Designing a minibinder for a bacterial EthD domain-containing protein

Target sequence: MIVVLGFYKRHPDLSWEEFSDHWRNVHGALLRDTPEPRKAIRRYVQHHLRPNPGFPGESLPFDGFSESWYDSVESRQELWALPLWRDLVIPDEQTFLDTAATRVSVLDSQYTVIGDPITIGGEVVSFF

Starting binder: MPTPEEILDAALQQAQEMMRKAKEELAQSGLSPEEKEERYEAMVDKVIAAIAKAVRLAAEMEQQ

Here is the predicted structure of the unmutated complex.
């Protein structure tokens, strides 16, 4: 099992609210309701990072990040190779993300042979 | 004992402080714009790694 973190900046033409609404209600629904990503992604969580933290600290250099859980690196690459990913998912990302600013981090589990992860997305939107 | 959510929140606060300090140090440095950008990007990588570690720790705690 691997966890892929995607760190995103919003498209420069969008307010944070427009970015957040599209990501949750359009992009999130696309992944949840399309069979291939729904089967390949074991857990999908979106962390929406508000630009006003209420304290004098510096805002993070992202508008949000996602957790996507896959069985393996190969399983994720197989999903990304599908025409529907190129033709539906990537074009949707381009409408609300600054895709050149996207950063990805992959967390491998090291020899953990313990059951399926339990969902606790906390205060963020958890799709499945 | 911290919850998985509290672990992630603490890591996000730490990441914000890391970015604040880096921005202040670069603003007061005599570095070129190119050197400042390179150091800023390196700090962004460190912030990503810190958040990733917190996500992993929170997930491991949920499975206990």

Every structure here came from a model, and every effect on binding was predicted from those modelled interfaces rather than measured.

1. Ala15Phe, Gln16Tyr and Met19Arg together appeared to impair predicted binding severely. In the starting binder's first helix, Ala15 grazed the target's Leu60, Gln16 rested against it, and Met19 lay on the target's Glu58 and Pro61. Larger side chains may have crowded this target loop, but the mutant could not be placed reliably, so that remains a guess. The starting design stayed as the running best.

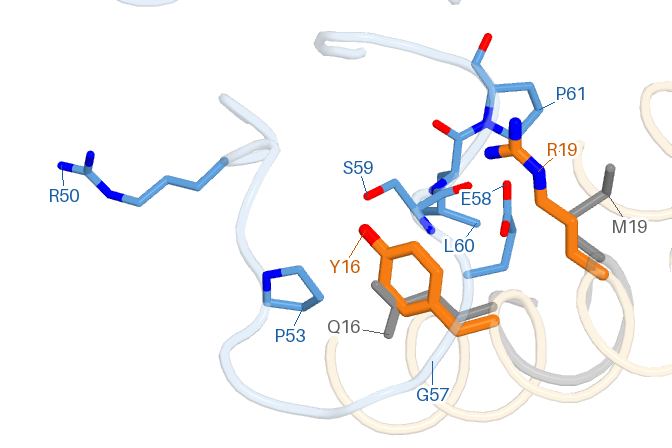
Gln16Tyr and Met19Arg overlaid on the earlier pose near the target's Glu58, Leu60 and Pro61, with old side chains in gray, new ones in orange and target residues in blue. Here and below, any dashes link polar atoms that lie close in one sampled model; only those that persist from model to model count as bonds in the text.

2. The modelled interaction of the Glu5Asp, Ala52Ile mutant lost a great deal of strength against the running best. Binder Glu5, in the first helix, had no lasting contact, while Ala52, in the second, only brushed the target's Leu5, Ser105 and Leu107. A branched isoleucine needs more room against those strands, but no dependable pose emerged to show whether that mattered. Neither mutation was kept.

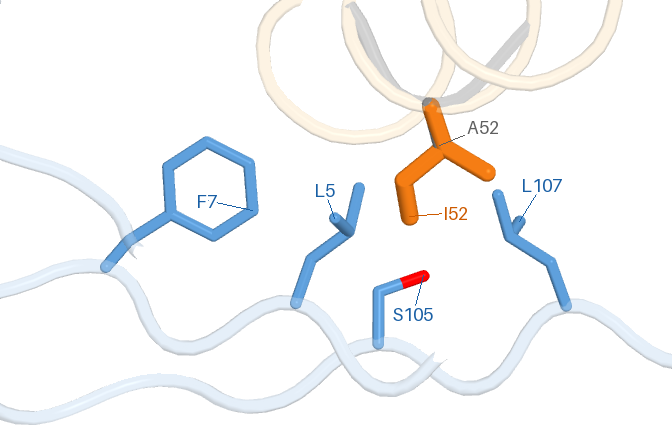
Ala52Ile overlaid on the earlier pose beside the target's Leu5, Phe7, Ser105 and Leu107.

3. Judged against the running best, Ala15Asp, Val44Ala and Asp45Tyr conferred sharply diminished predicted binding. On the second helix, Val44 had nestled against the target's Pro61, Phe62 and Arg103, and Asp45 had formed a salt bridge with that arginine. The mutant gave up both nonpolar bulk and that negative charge, and put an acid where Ala15 had neighboured the target's greasy Leu60. Any of these could have hurt, and the pose was too uncertain to say which.

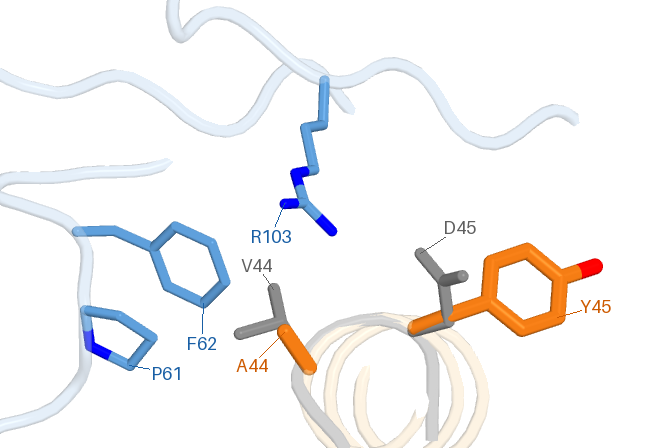
Val44Ala and Asp45Tyr overlaid on the earlier pose, with the target's Pro61, Phe62 and Arg103.

4. Leu8Lys with Gln16Glu appeared to improve binding in the model. On the first helix, Leu8 had leaned on the target's Phe65, whereas Lys8 lay along the target's His47 and formed a salt bridge with Glu67, despite the like charge of Arg43 nearby. Binder Glu16 still touched the target's Leu60. The pose also shifted, letting binder Gln14 hydrogen-bond to the backbone of the target's Val125 and Phe127 and rest on Phe128. Both the charge pairing and this hold on the target's tail plausibly helped, though neither mutation was tested alone. This mutant became the running best.

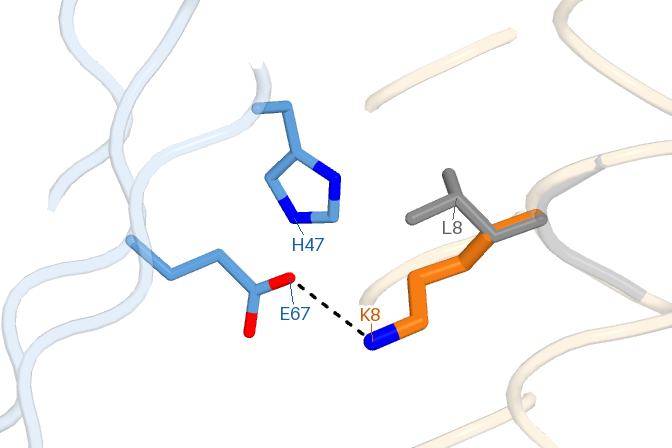
Leu8Lys beside the target's His47 and Glu67, with the old binder overlaid on the new pose.

5. The predicted interaction of the Lys53Ile mutant was far weaker than that of the running best. Lys53, on the second helix, had lain against the target's Phe127, but isoleucine made no steady contact. The binder moved, its Ala11 left Phe127, and its Gln14 lost the hydrogen bonds to the tail. Lysine's long, flexible hydrocarbon stem probably suited the ring better than a short, branched side chain did, so Lys53 stayed.

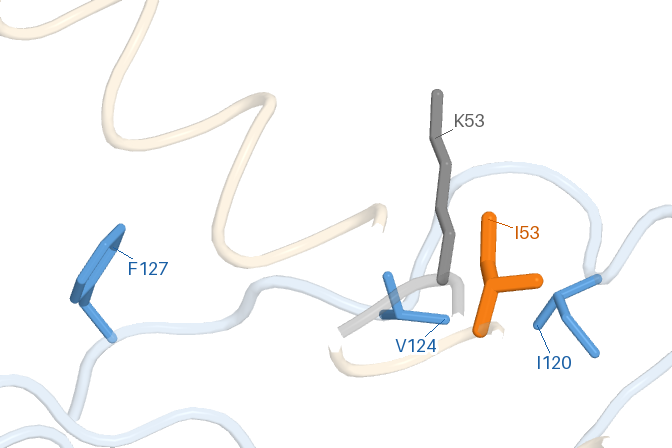
Lys53Ile with the target's Ile120, Val124 and Phe127.

6. Compared with the running best, Lys8Ser, Met18Ile and Glu60Leu conferred much poorer predicted binding. Serine could not reproduce the salt bridge from binder Lys8 to the target's Glu67. Met18, on the first helix, had rested on the target's Phe128, and Glu60, on the second, had only skimmed the target's Gln110. Losing the bridge was a plausible cause, but without a trustworthy pose the three discarded mutations could not be told apart.

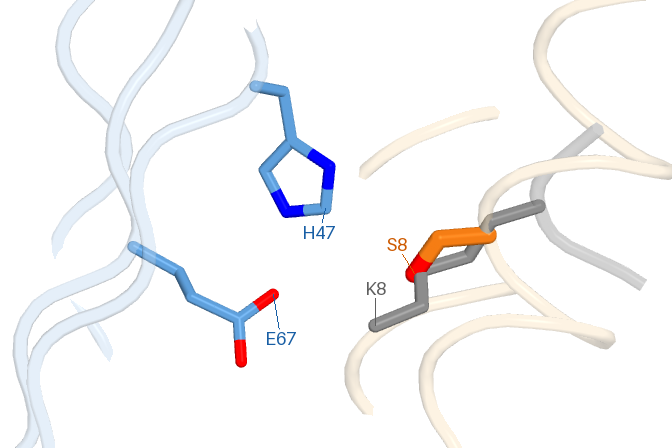
Lys8Ser with the target's His47 and Glu67.

7. Ala54Arg with Leu57Lys appeared to impair modelled binding badly. On the second helix, Ala54 had sat against the target's Phe127 and Leu57 against its Ile118, and neither replacement held a contact. In the shifted pose, binder Gln63 reached the target's Trp69, but binder Ala11, Leu12 and Gln14 lost contacts with the target's Phe127, Phe65 and Val125, respectively. Long, charged side chains were probably a poor match for this nonpolar patch, and both were dropped.

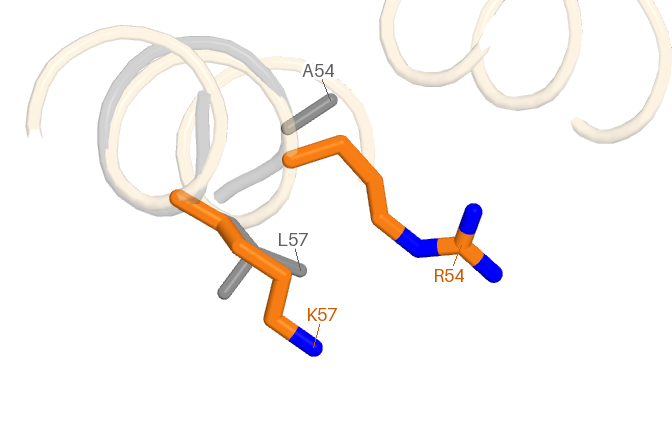
Ala54Arg and Leu57Lys, with the old binder overlaid on the new pose and no target residue close enough to draw.

8. The computed interaction of the Val55Ile mutant lost strength against the running best. Both side chains reached from the second helix to the target's Leu5, Glu67 and Leu107, so the contacts did not explain the decline. Valine may already have filled the space over these strands, leaving no good place for an extra carbon. Val55 was retained.

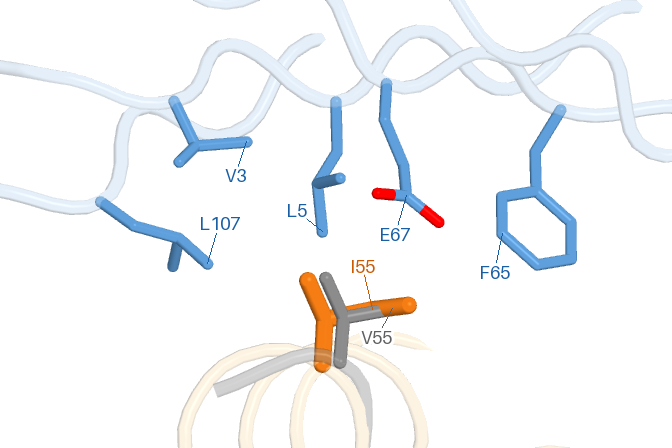
Val55Ile among the target's Val3, Leu5, Phe65, Glu67 and Leu107.

9. Set against the running best, Ala10Leu, Leu12Val and Glu38Arg conferred improved predicted binding. On the first helix, Ala10 had hardly reached the target's Phe127, whereas leucine settled against both Val125 and Phe127. Binder Val12 kept its predecessor's contact with the target's Leu49 but let go of Phe65, and binder position 38 had no steady partner before or after. Better nonpolar cover for the tail was a likely explanation, though no mutant isolated it. All three mutations joined the running best.

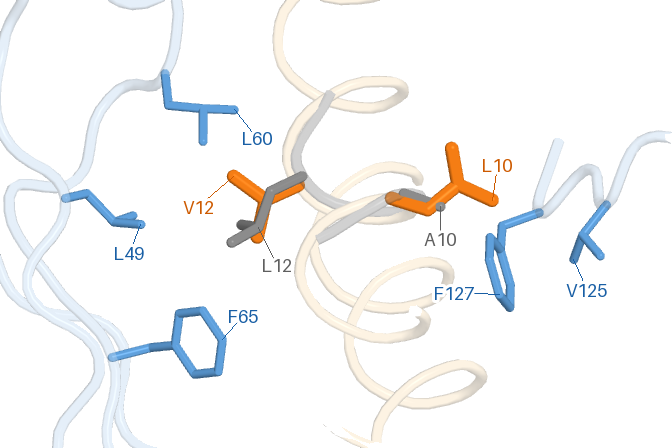
Ala10Leu and Leu12Val with the target's Leu49, Leu60, Phe65, Val125 and Phe127.

10. Leu57Ile appeared to have essentially no effect on predicted binding. Like leucine, isoleucine touched the target's Ile118 and Phe127, suggesting that either nonpolar shape would serve. Elsewhere, binder Glu16 gained contact with the target's Ser59 and binder Lys23 hydrogen-bonded to the backbone of the target's Glu58, while binder Ala52 left the target's Leu107. The running best kept Leu57.

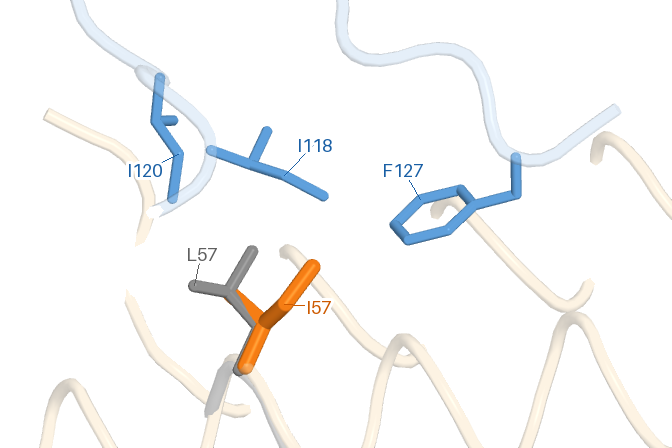
Leu57Ile with the target's Ile118, Ile120 and Phe127.

11. The modelled interaction of the Lys23Asn, Leu57Ile mutant roughly kept the strength of the running best. Lys23, on the first helix, had only grazed the target's Glu58 and Ser59. Asparagine hydrogen-bonded to the backbone of the target's Gly57, as did the backbone of binder Arg20. However, binder Glu17 came near the like-charged target Glu58, binder Ile57 touched the target's Phe127 but not Ile118, and binder Ala52 again left the target's Leu107. Gains and losses may have cancelled, and neither mutation was kept.

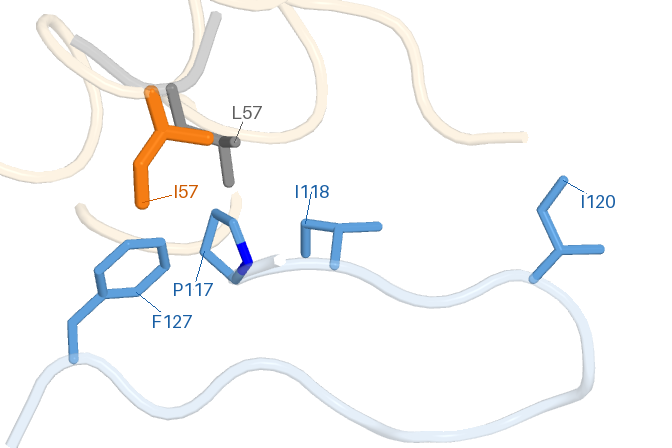
Leu57Ile with the target's Pro117, Ile118, Ile120 and Phe127.

12. Relative to the running best, Ala11Ile and Glu41Asp conferred greatly diminished predicted binding. Binder Ile11 added the target's Phe128 to alanine's contact with Phe127, and binder Ile7 and Val47 also gained contacts on these rings, though Leu10 lost Phe127. On the second helix, Asp41 failed to keep glutamate's salt bridge to the target's Arg103, probably because it was one carbon shorter. That loss or the rearrangement around the tail could have been responsible, and the pair was set aside.

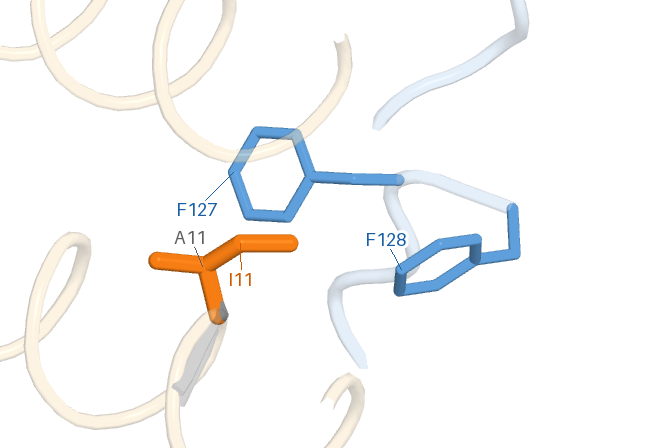
Ala11Ile with the target's Phe127 and Phe128.

13. Met1Gly appeared to leave computed binding about the same. Met1, in the loop at the binder's start, had rested on the target's Ile120, and glycine had no side chain to offer in its place. A contact from a potentially mobile chain end probably contributed little. The running best kept its methionine.

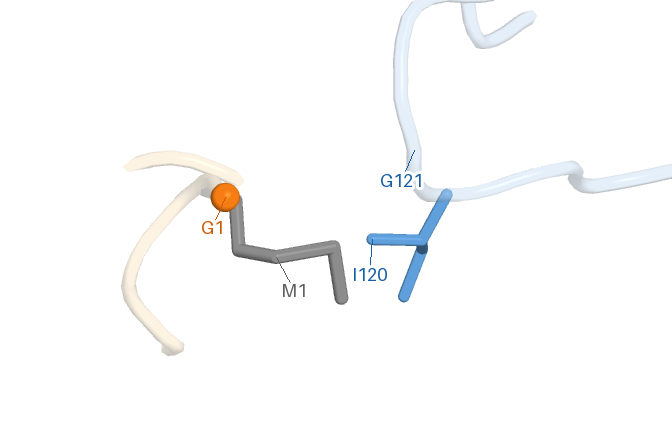
Met1Gly beside the target's Ile120 and Gly121.

14. The predicted interaction of the Pro2Ala, Ala54Val, Glu62Lys mutant fell far below the running best in strength. Late in the second helix, Glu62 had formed a salt bridge with the target's Arg43, and lysine put a like charge there instead. Binder Ala2 lost proline's contact with the target's Ile120, which binder Ile7 picked up. Binder Val54 still touched the target's Phe127, but binder Leu57 lost that ring and Leu10 lost the target's Val125. Charge repulsion and crowding at the tail were both plausible causes, and none of the mutations was kept.

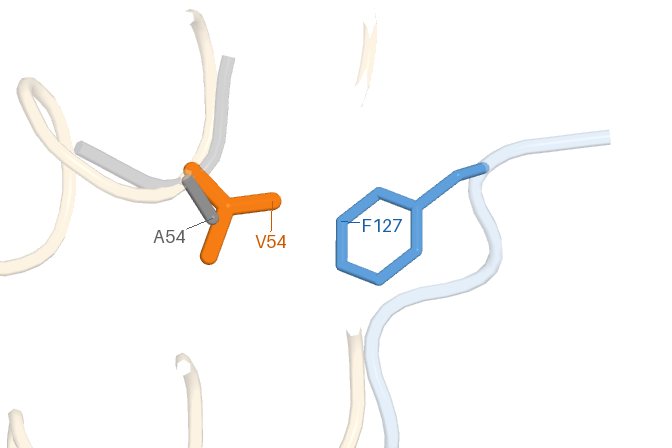
Ala54Val beside the target's Phe127.

15. Judged against the running best, Ile48Glu, Ala52Ile and Leu57Asn conferred diminished modelled binding. On the second helix, Glu48 gained a salt bridge to the target's Arg103 and kept Phe7, but lost Phe62, which binder Val47 and Ile51 took up. Binder Ile52 spread beyond the target's Leu107 to Leu5, Phe7 and Ser105, so isoleucine could fit here in a shifted pose. Polar binder Asn57, however, abandoned the target's Ile118 and Phe127, and binder Leu10 and Ala11 came off the tail. The gains on the strands apparently did not repay those losses, and the running best stood.

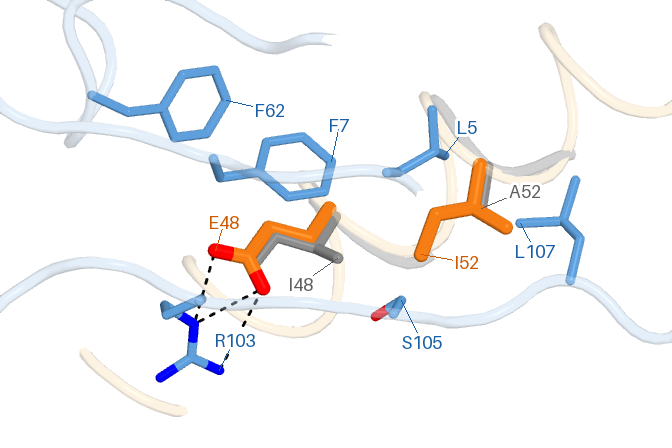
Ile48Glu and Ala52Ile with the target's Leu5, Phe7, Phe62, Arg103, Ser105 and Leu107, with the old binder overlaid on the new pose.

16. Ala22Phe appeared to improve predicted binding. Neither side chain at this first-helix position held any contact with the target, so direct contacts could not explain the result. Nearby, binder Arg20 came to rest on the target's Phe55, and binder Lys23 hydrogen-bonded to the backbone of the target's Glu58. The ring may have adjusted how the helix sat, although that hydrogen bond had also appeared with the neutral Leu57Ile. The mutation was kept.

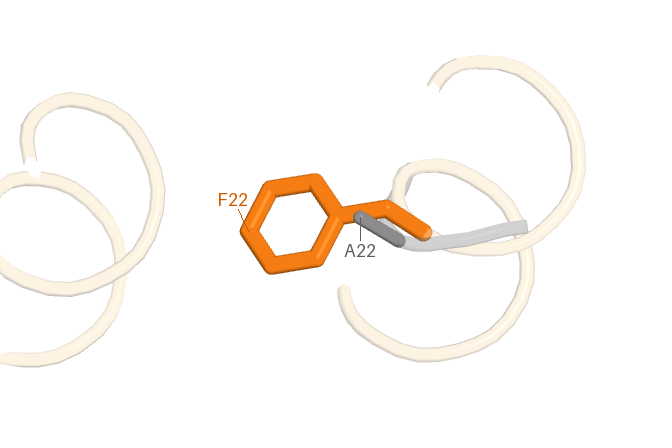
Ala22Phe, with no target residue close enough to draw.

That last mutant was the best overall, carrying Leu8Lys, Ala10Leu, Leu12Val, Gln16Glu, Ala22Phe and Glu38Arg. Its interface was modelled with confidence, and it was predicted to bind far better than the starting design.

Final binder: MPTPEEIKDLAVQQAEEMMRKFKEELAQSGLSPEEKERRYEAMVDKVIAAIAKAVRLAAEMEQQ

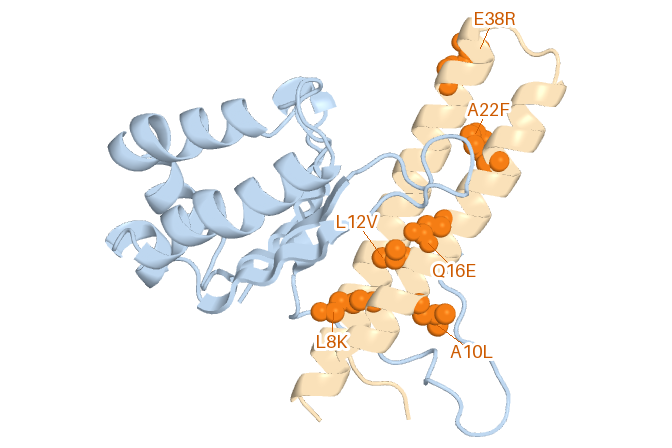
The final complex, with the target in pale blue, the binder in pale orange and side chains that differ from the start as orange spheres.

For this target, the predictions favored enclosing its tail, especially Phe127 and Phe128. The binder did so with Leu10 and Met18, small alanines at 11, 15, 50 and 54, the long stem of Lys53, and leucine or isoleucine at 57, while Gln14 hydrogen-bonded to the tail's backbone. Over the target's strands and the loop at Pro61 and Phe62, the favored design used nonpolar Val12, Met19, Val44, Ile48, Ile51 and Val55. It also matched the target's charges, with binder Lys8 for Glu67, Glu41 and Asp45 for Arg103, and Glu62 for Arg43.

The predictions argued against isoleucine at binder positions 53 and 55. Less certainly, because the mutations came in groups, they disfavored enlarging alanines 11, 15, 52 and 54, making position 57 polar or charged, and shortening or reversing the residues that formed salt bridges. Above all, they favored keeping the hold on the target's tail, since contacts gained elsewhere did not make up for loosening it.